Scientist: How does an antibody grip a site where exposed backbone and greasy side chains sit between a glutamate and lysines? The target is a copper amine oxidase N-terminal domain-containing protein from Paenibacillus.

Target: MNGNKLSVSSEPLIYQNTNLVPLREIAEGLGATLNYDNNSGTIGVTKGNSKMTLTIGSKIVFYNGSSETVSAAPKVIKGVTYVPAQVFARGLGAGIELDSIITL

Starting Fv: VH: EVQLVESGGGLVQPGGSLRLSCAASGFTFGNYGVHWVRQAPGKGLEWVASINLKDGSTSYADSVKGRFTISADTSKNTAYLQMNSLRAEDTAVYYCARDEYYYNSRGTPIIGMAYWGQGTLVTVSS VL: DIQMTQSPSSLSASVGDRVTITCRASQSIFSRLAWYQQKPGKAPKLLIYSASTLQSGVPSRFSGSRSGTDFTLTISSLQPEDFATYYCQQSFILDHPTFGQGTKVEIK

Predicted complex (target, then binder):
Amino acid sequence: MNGNKLSVSSEPLIYQNTNLVPLREIAEGLGATLNYDNNSGTIGVTKGNSKMTLTIGSKIVFYNGSSETVSAAPKVIKGVTYVPAQVFARGLGAGIELDSIITL
Amino acid sequence: EVQLVESGGGLVQPGGSLRLSCAASGFTFGNYGVHWVRQAPGKGLEWVASINLKDGSTSYADSVKGRFTISADTSKNTAYLQMNSLRAEDTAVYYCARDEYYYNSRGTPIIGMAYWGQGTLVTVSS
Amino acid sequence: DIQMTQSPSSLSASVGDRVTITCRASQSIFSRLAWYQQKPGKAPKLLIYSASTLQSGVPSRFSGSRSGTDFTLTISSLQPEDFATYYCQQSFILDHPTFGQGTKVEIK
């Protein structure tokens, strides 16, 4: 469990009643690497043996061969890829606290 | 030059209906949010409704939900506010405003409602 | 909904005065707050977004700051064209924006 403060240039927001957070800065802050496939709009996020796959515009998120339907699809909003904060707990085993700051 | 022009305001009796238009020019409809914001005489700004022009999703203030419908016709670069079951408390100047819900890779988004029309007055009175 | 509470509701000031207006959010909105100026008979004009970033074309005498859920608009030296009503607006809930009730700045 990290518990560290994360300084991001893109703050969280709510859209369609869902907390959305910046994918790249949080994933990289957790030590993950990202692989974007522009043809499919798919983003692979890998940390050790943990993998998750997100698709812009799809509510289906894959985790090492299983899937979950999330409350809002990953989106590009104002130049930033946003994802539901919930994907990090299942995909990377990381709780995200959203208050006045982002705590990993 | 980005412009938003509201029209369709006027005098209407309680229980009546009115449709406002927000004609846009100087930008391509489709990657923005459009908001209706109203201001009763001598009062502050009140958000009324929003539409995401890319996917058509809408949201409404509780005070108008079920009575007002926001819509858009992208072929005419125009958003609309259909107002039904009008009440005296709906009397206001109605503004439309643009916000960027989405950013594509080809532009720099403006954060906040940077573009406003000049408003159209709706008076609900017997 | 996120309630935005402005204070004061009105103030009187002279040209050259430093003016401070505050806005408090009912919950955390991070820095997702905008400030608007409105003159009588005119549409609102965006001054500041993201709590402290000046919109293009806005004079540098305007500034914004944040401390937790408290936000401040400051006019360092009030000019004749600055007599107006000022509104804050949270942009944290992107599809449900809410405004403060406004602060009227009047000539003394």

Colleague: It has to match hydrogen bonds, nonpolar surface and charge together. Every structure and outcome here is computed, not measured. Numbering runs sequentially along each chain, and residues not marked heavy or light are the target's.

Scientist: What does the first trial, light R32I in CDR-L1, do?

Colleague: Predicted affinity falls sharply, and no reliable pose emerges. Light Arg32 lies against Glu11, Pro12 and Leu13, hydrogen-bonding to Tyr82 and the backbone of Glu11 and Pro12. Isoleucine's short, nonpolar side chain cannot make such bonds, which probably explains the loss.

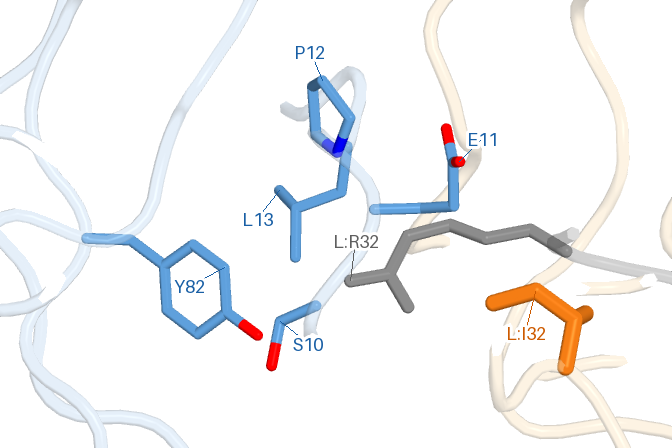
Light R32I near Glu11, Pro12 and Tyr82, with the old side chain gray, the new one orange and target residues blue. Throughout, dashed lines are the polar contacts of just the one model drawn; the discussion ignores those that don't recur across predictions.

Scientist: And heavy S57T in CDR-H2 with light F30N in CDR-L1?

Colleague: The modelled interaction gets much weaker, with no trustworthy pose. Heavy Ser57 hydrogen-bonds to Tyr15, and light Phe30 covers Glu11, Pro12 and Leu98. Threonine keeps a hydroxyl while asparagine gives up the ring, so I suspect the latter, though neither is isolated.

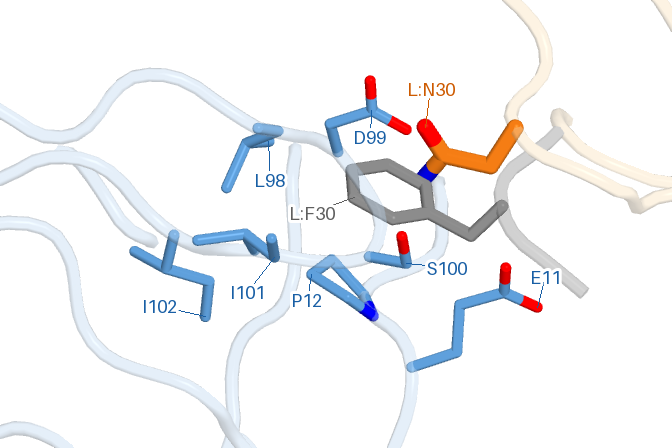
Light F30N beside Glu11, Pro12 and Leu98.

Scientist: What about light F92R in CDR-L3?

Colleague: It is predicted to strengthen binding, and becomes the working design. Like the phenylalanine, light Arg92 rests on Leu13 and Ile14 and pairs backbone to backbone with Ile14. It gives up Pro12 but adds hydrogen bonds to Asn19 and the Leu13 backbone, which may outweigh the lost packing.

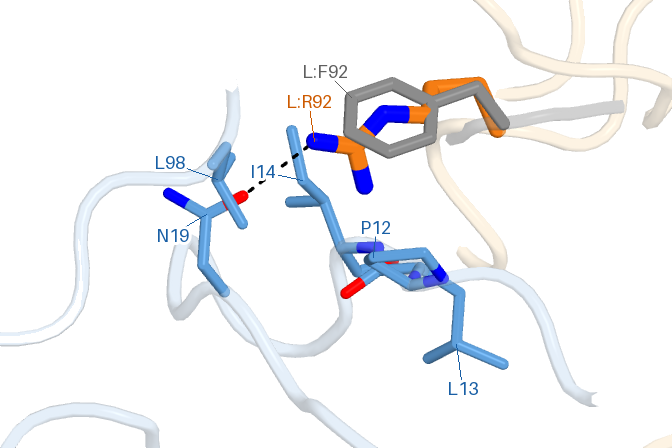
Light F92R with Leu13, Ile14 and Asn19.

Scientist: Next, heavy I111F in CDR-H3 and light S31N in CDR-L1?

Colleague: Computed binding goes down steeply, leaving the pose uncertain. Heavy Ile111 leans on Lys78, and light Ser31 hydrogen-bonds to Glu11 through both backbone and side chain. Either larger replacement might crowd its partner.

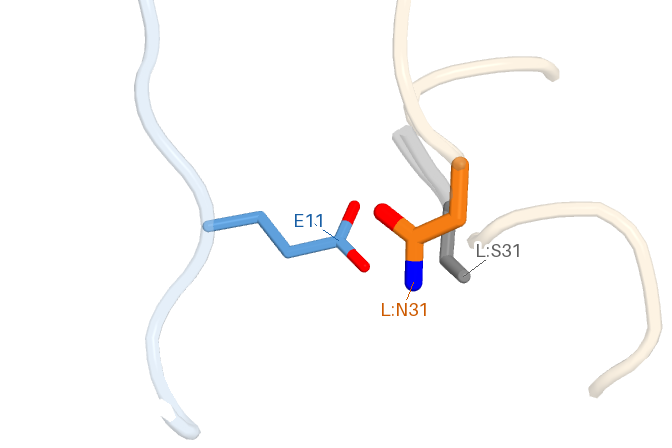
Light S31N next to Glu11.

Scientist: Suppose we combine heavy I111E with light L94D in CDR-L3?

Colleague: The modelled interface deteriorates badly, and no convincing pose remains. Heavy Ile111 touches Lys78, while light Leu94 lies on Tyr15 and pairs with the Ile14 backbone. Despite the nearby lysines, charges may be costly where nonpolar side chains fit.

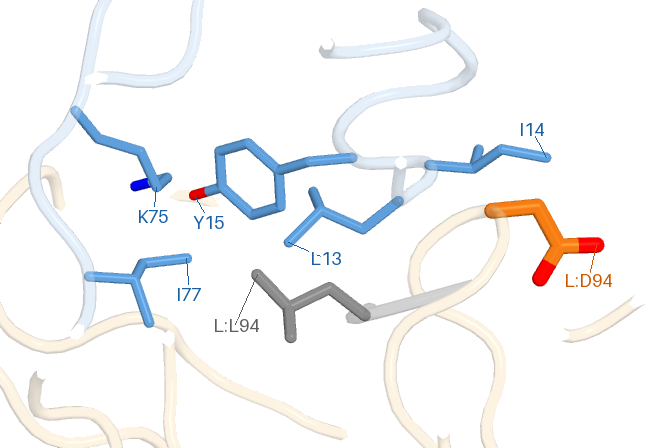
Light L94D, laid onto the earlier design's pose, near Leu13, Ile14 and Tyr15.

Scientist: How about heavy N52D in CDR-H2 with light F30Y, I93S and L94I?

Colleague: Predicted affinity rises greatly, making this the working design. The pose shifts, and heavy Asp52 trades the asparagine's hydrogen bond with Tyr15 for a salt bridge to Lys75. Light Ile94 keeps Tyr15 and the backbone pairing while also reaching Leu13, Lys75 and Ile77. Light Tyr30 stays on Glu11 and Pro12, and light Ser93 on Ile14. Charge pairing and broader packing are plausible causes, but no single mutation can take the credit.

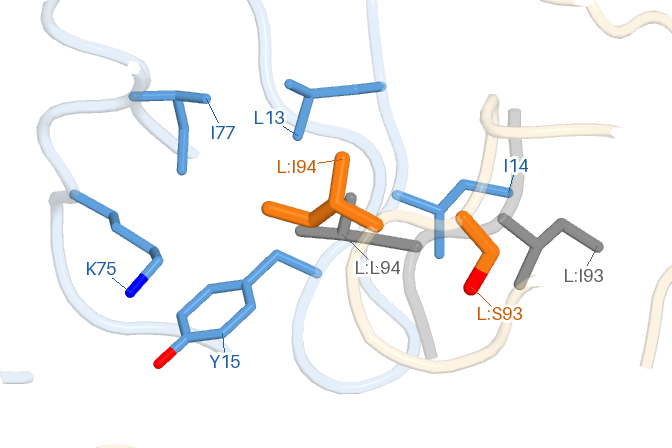
Light L94I and I93S with Leu13, Ile14, Tyr15, Lys75 and Ile77.

Scientist: What comes of heavy Y103D in CDR-H3 plus light Y30K, S31N and R32H?

Colleague: Together they are predicted to weaken binding greatly. Heavy Asp103 loses the tyrosine's packing and hydrogen bond with Lys78. Light Lys30 leaves Glu11 and Pro12 for the Leu98 backbone, and light Asn31 only grazes Glu11. Light His32 bonds to Glu11 and touches Leu13, but drops the arginine's bonds to the backbone and Tyr82. Much of CDR-L1's hold seems to unravel.

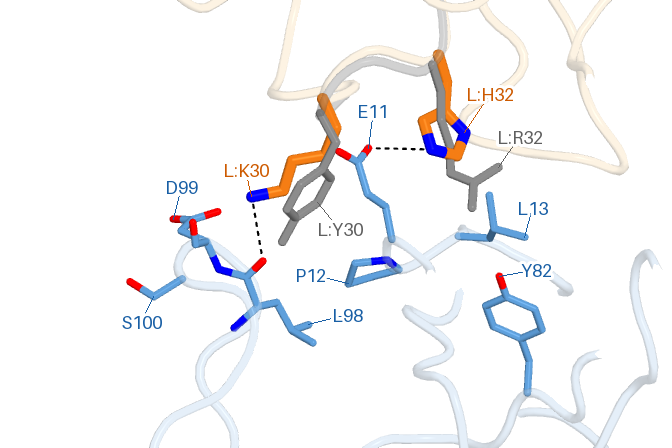
Light R32H and Y30K around Glu11, Pro12, Tyr82 and Leu98.

Scientist: And heavy G107F in CDR-H3 with light Y30V?

Colleague: Computed binding goes far down. Heavy Phe107 settles on Ser9, which the glycine only skims, but light Val30 touches Glu11 and Asp99 and loses Pro12. Rings stack well on proline, so that loss may matter, as might stiffening CDR-H3 by replacing a glycine.

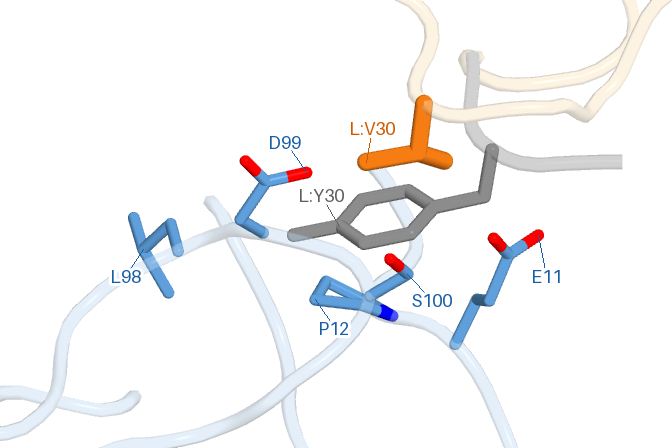
Light Y30V near Glu11, Pro12 and Asp99.

Scientist: What happens with heavy R106K in CDR-H3 and light Y30N?

Colleague: The modelled interaction gets far weaker. Heavy Arg106 only brushes Ser9 and Thr103, and the lysine makes no lasting contact. Light Asn30 keeps Glu11 but loses Pro12. The missing ring is the likelier cause, although the mutations come together.

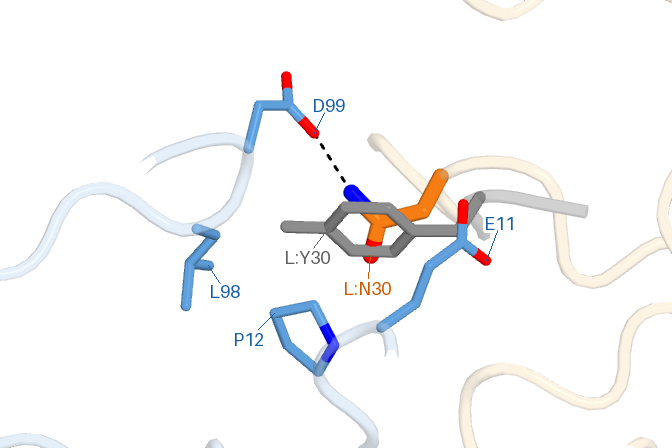
Light Y30N beside Glu11 and Pro12.

Scientist: Now heavy G112V in CDR-H3 with light R92F?

Colleague: The modelled interface improves, and this becomes the working design. Light Phe92 gives up the Asn19 bond, regains Pro12 and keeps Leu13 and Ile14. Neither residue at heavy 112 holds the target, but heavy Pro109 and Ile111 now rest on Ile77, so valine may reshape the loop. Since arginine is favored at light 92 earlier, the gain could come from the valine or from the changed surroundings.

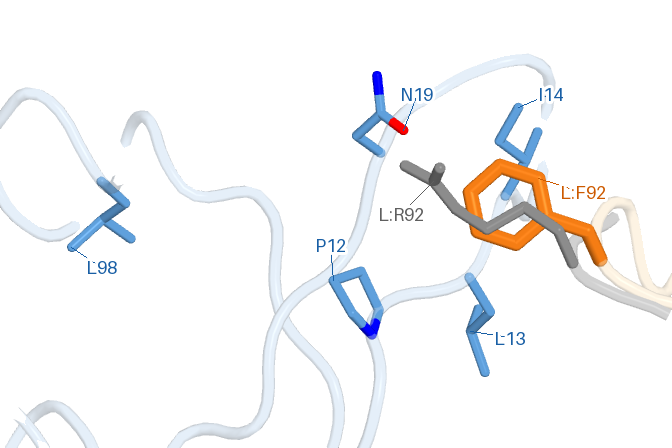
Light R92F with Pro12, Leu13, Ile14 and Asn19.

Scientist: What does light D95H in CDR-L3 do alone?

Colleague: Predicted affinity falls. Histidine still lies on Tyr15 but loses the aspartate's hydrogen bond to the Gln16 backbone. Heavy Asp55 also loses its salt bridge to Lys75, and new bonds elsewhere apparently don't compensate. A small carboxylate seems better suited to this backbone.

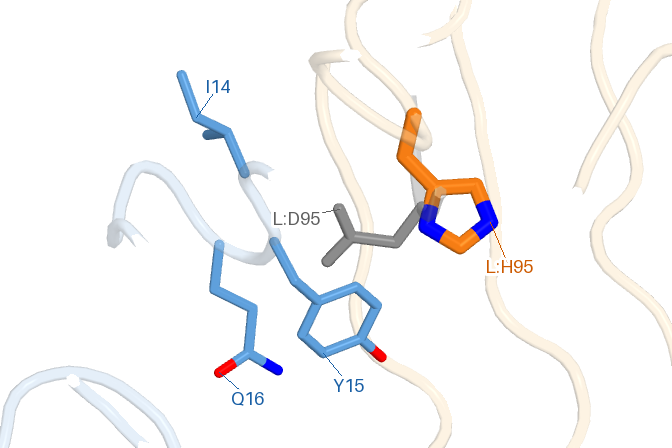
Light D95H near Tyr15 and Gln16.

Scientist: How do heavy D55F in CDR-H2, heavy R106Y, and light S31R and R32Y fare?

Colleague: Computed binding goes down. Heavy Phe55 swaps the Lys75 salt bridge for contact with Ile56, and heavy 106 stays marginal. Light Arg31 replaces the serine's hydrogen bonds to Glu11 with a salt bridge. Light Tyr32 keeps the bonds to the Glu11 and Pro12 backbone but loses Tyr82. The lost polar contacts may outweigh the new ones.

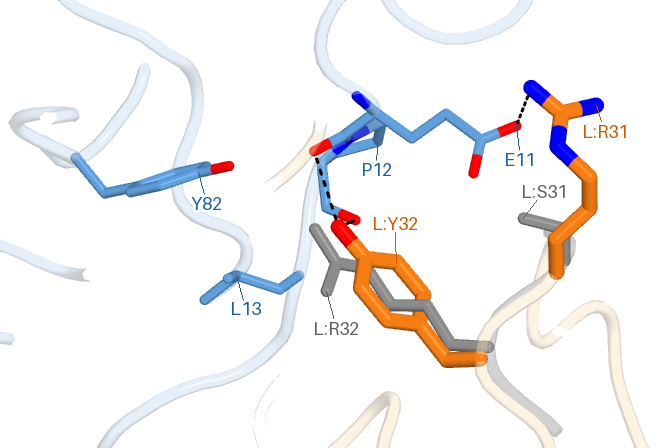
Light R32Y and S31R with Glu11, Pro12, Leu13 and Tyr82.

Scientist: And heavy Y103L with heavy N104T, both in CDR-H3?

Colleague: Predicted affinity is about unchanged, so the working design stays. Heavy Leu103 still lies against Lys78, without the tyrosine's hydrogen bond to its backbone. Heavy 104 has no stable contact either way.

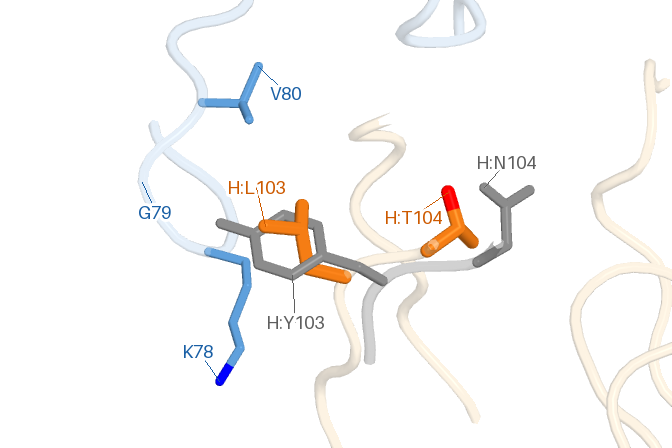
Heavy Y103L and N104T near Lys78, Gly79 and Val80.

Scientist: What about heavy Y103L by itself?

Colleague: Computed binding again holds level. Leucine keeps the Lys78 packing, suggesting that covering the lysine's hydrocarbon stem is enough and the hydrogen bond is dispensable.

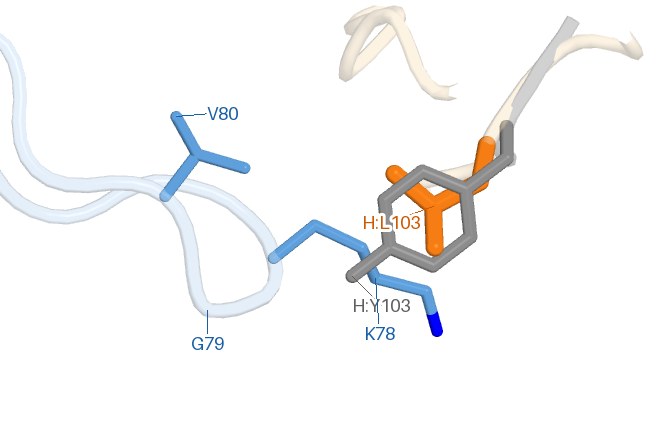
Heavy Y103L beside Lys78, Gly79 and Val80.

Scientist: What does heavy N31S in CDR-H1 do?

Colleague: The modelled interaction stays much the same. Neither side chain engages the target, so there is little to gain or lose.

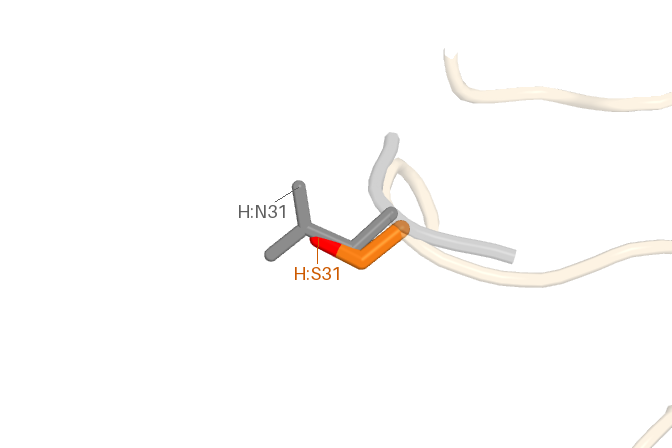
Heavy N31S, with no target residue close enough to draw.

Scientist: And heavy G33A in the same loop?

Colleague: It is predicted to leave binding about where it is. Neither residue holds the target. Elsewhere, heavy Thr108 gains Ser10 and light Tyr30 loses Ile102, with no evident net effect.

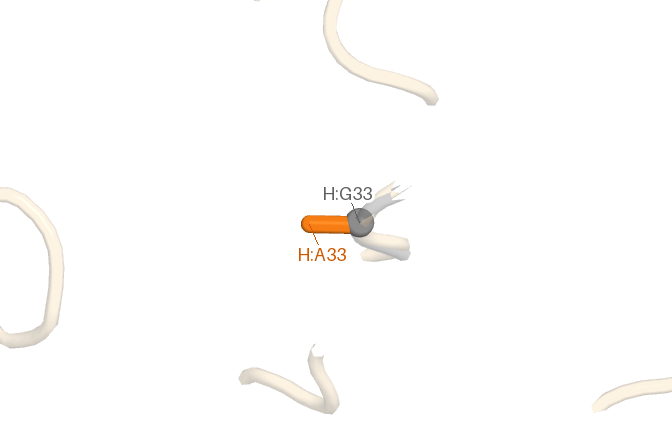
Heavy G33A, with no target residue within drawing range.

Scientist: How about heavy S57I with heavy R106M?

Colleague: Predicted affinity holds steady. Heavy Ile57, like the serine, only skims Tyr15. Heavy Met106 rests on Leu104, whereas the arginine brushes Val8, Ser9 and Ile102. Extra nonpolar contact at this rim seems to add little.

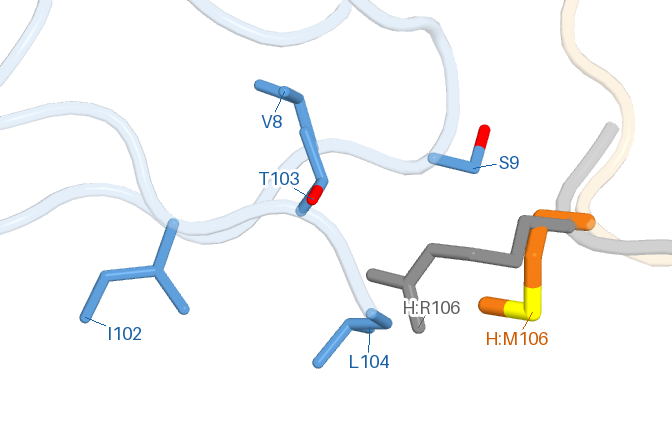
Heavy R106M near Val8, Ser9, Ile102 and Leu104.

Scientist: Which design comes out best overall?

Colleague: The working design from trial 10, carrying heavy N52D and G112V with light F30Y, I93S and L94I, and with light 92 back to phenylalanine. Its modelled interface is confidently placed, and predicted affinity is far above the start.

Final Fv: VH: EVQLVESGGGLVQPGGSLRLSCAASGFTFGNYGVHWVRQAPGKGLEWVASIDLKDGSTSYADSVKGRFTISADTSKNTAYLQMNSLRAEDTAVYYCARDEYYYNSRGTPIIVMAYWGQGTLVTVSS VL: DIQMTQSPSSLSASVGDRVTITCRASQSIYSRLAWYQQKPGKAPKLLIYSASTLQSGVPSRFSGSRSGTDFTLTISSLQPEDFATYYCQQSFSIDHPTFGQGTKVEIK

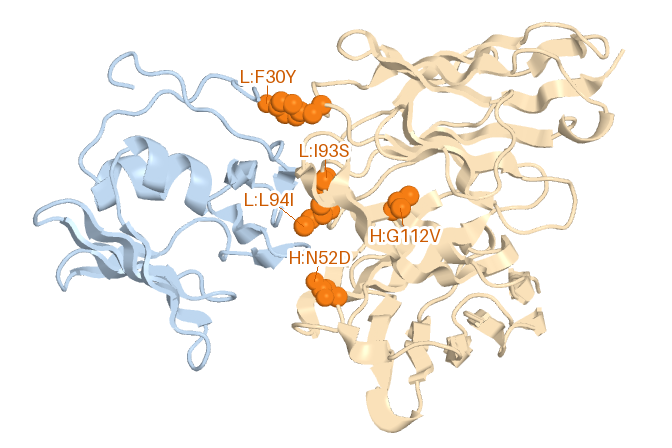
The final complex, with the target pale blue, the binder pale orange and side chains that differ from the start as orange spheres.

Scientist: So what does this target want from a binder?

Colleague: The predictions favor CDR-L3 pairing with the Ile14 backbone through light 92 and 94, with phenylalanine or arginine at the first and a branched nonpolar side chain at the second. Light Asp95 secures the Gln16 backbone. Around Glu11 and Pro12, they favor a ring at light 30, serine at light 31 and especially arginine at light 32, which also reaches Tyr82.

On the heavy side, they favor aspartates at 52 and 55 facing Lys75, tyrosine or leucine at 103 against Lys78, and nonpolar Pro109 and Ile111 over Ile77. Heavy Thr108 bonds to the Ser9 and Glu11 backbone, while heavy 31, 33, 57, 104 and 106 look tolerant of some change.

Avoid replacing light Arg32 or Asp95. Removing the light 30 ring or putting acids into the nonpolar contacts also looks unfavorable, though that evidence comes only from combined mutations.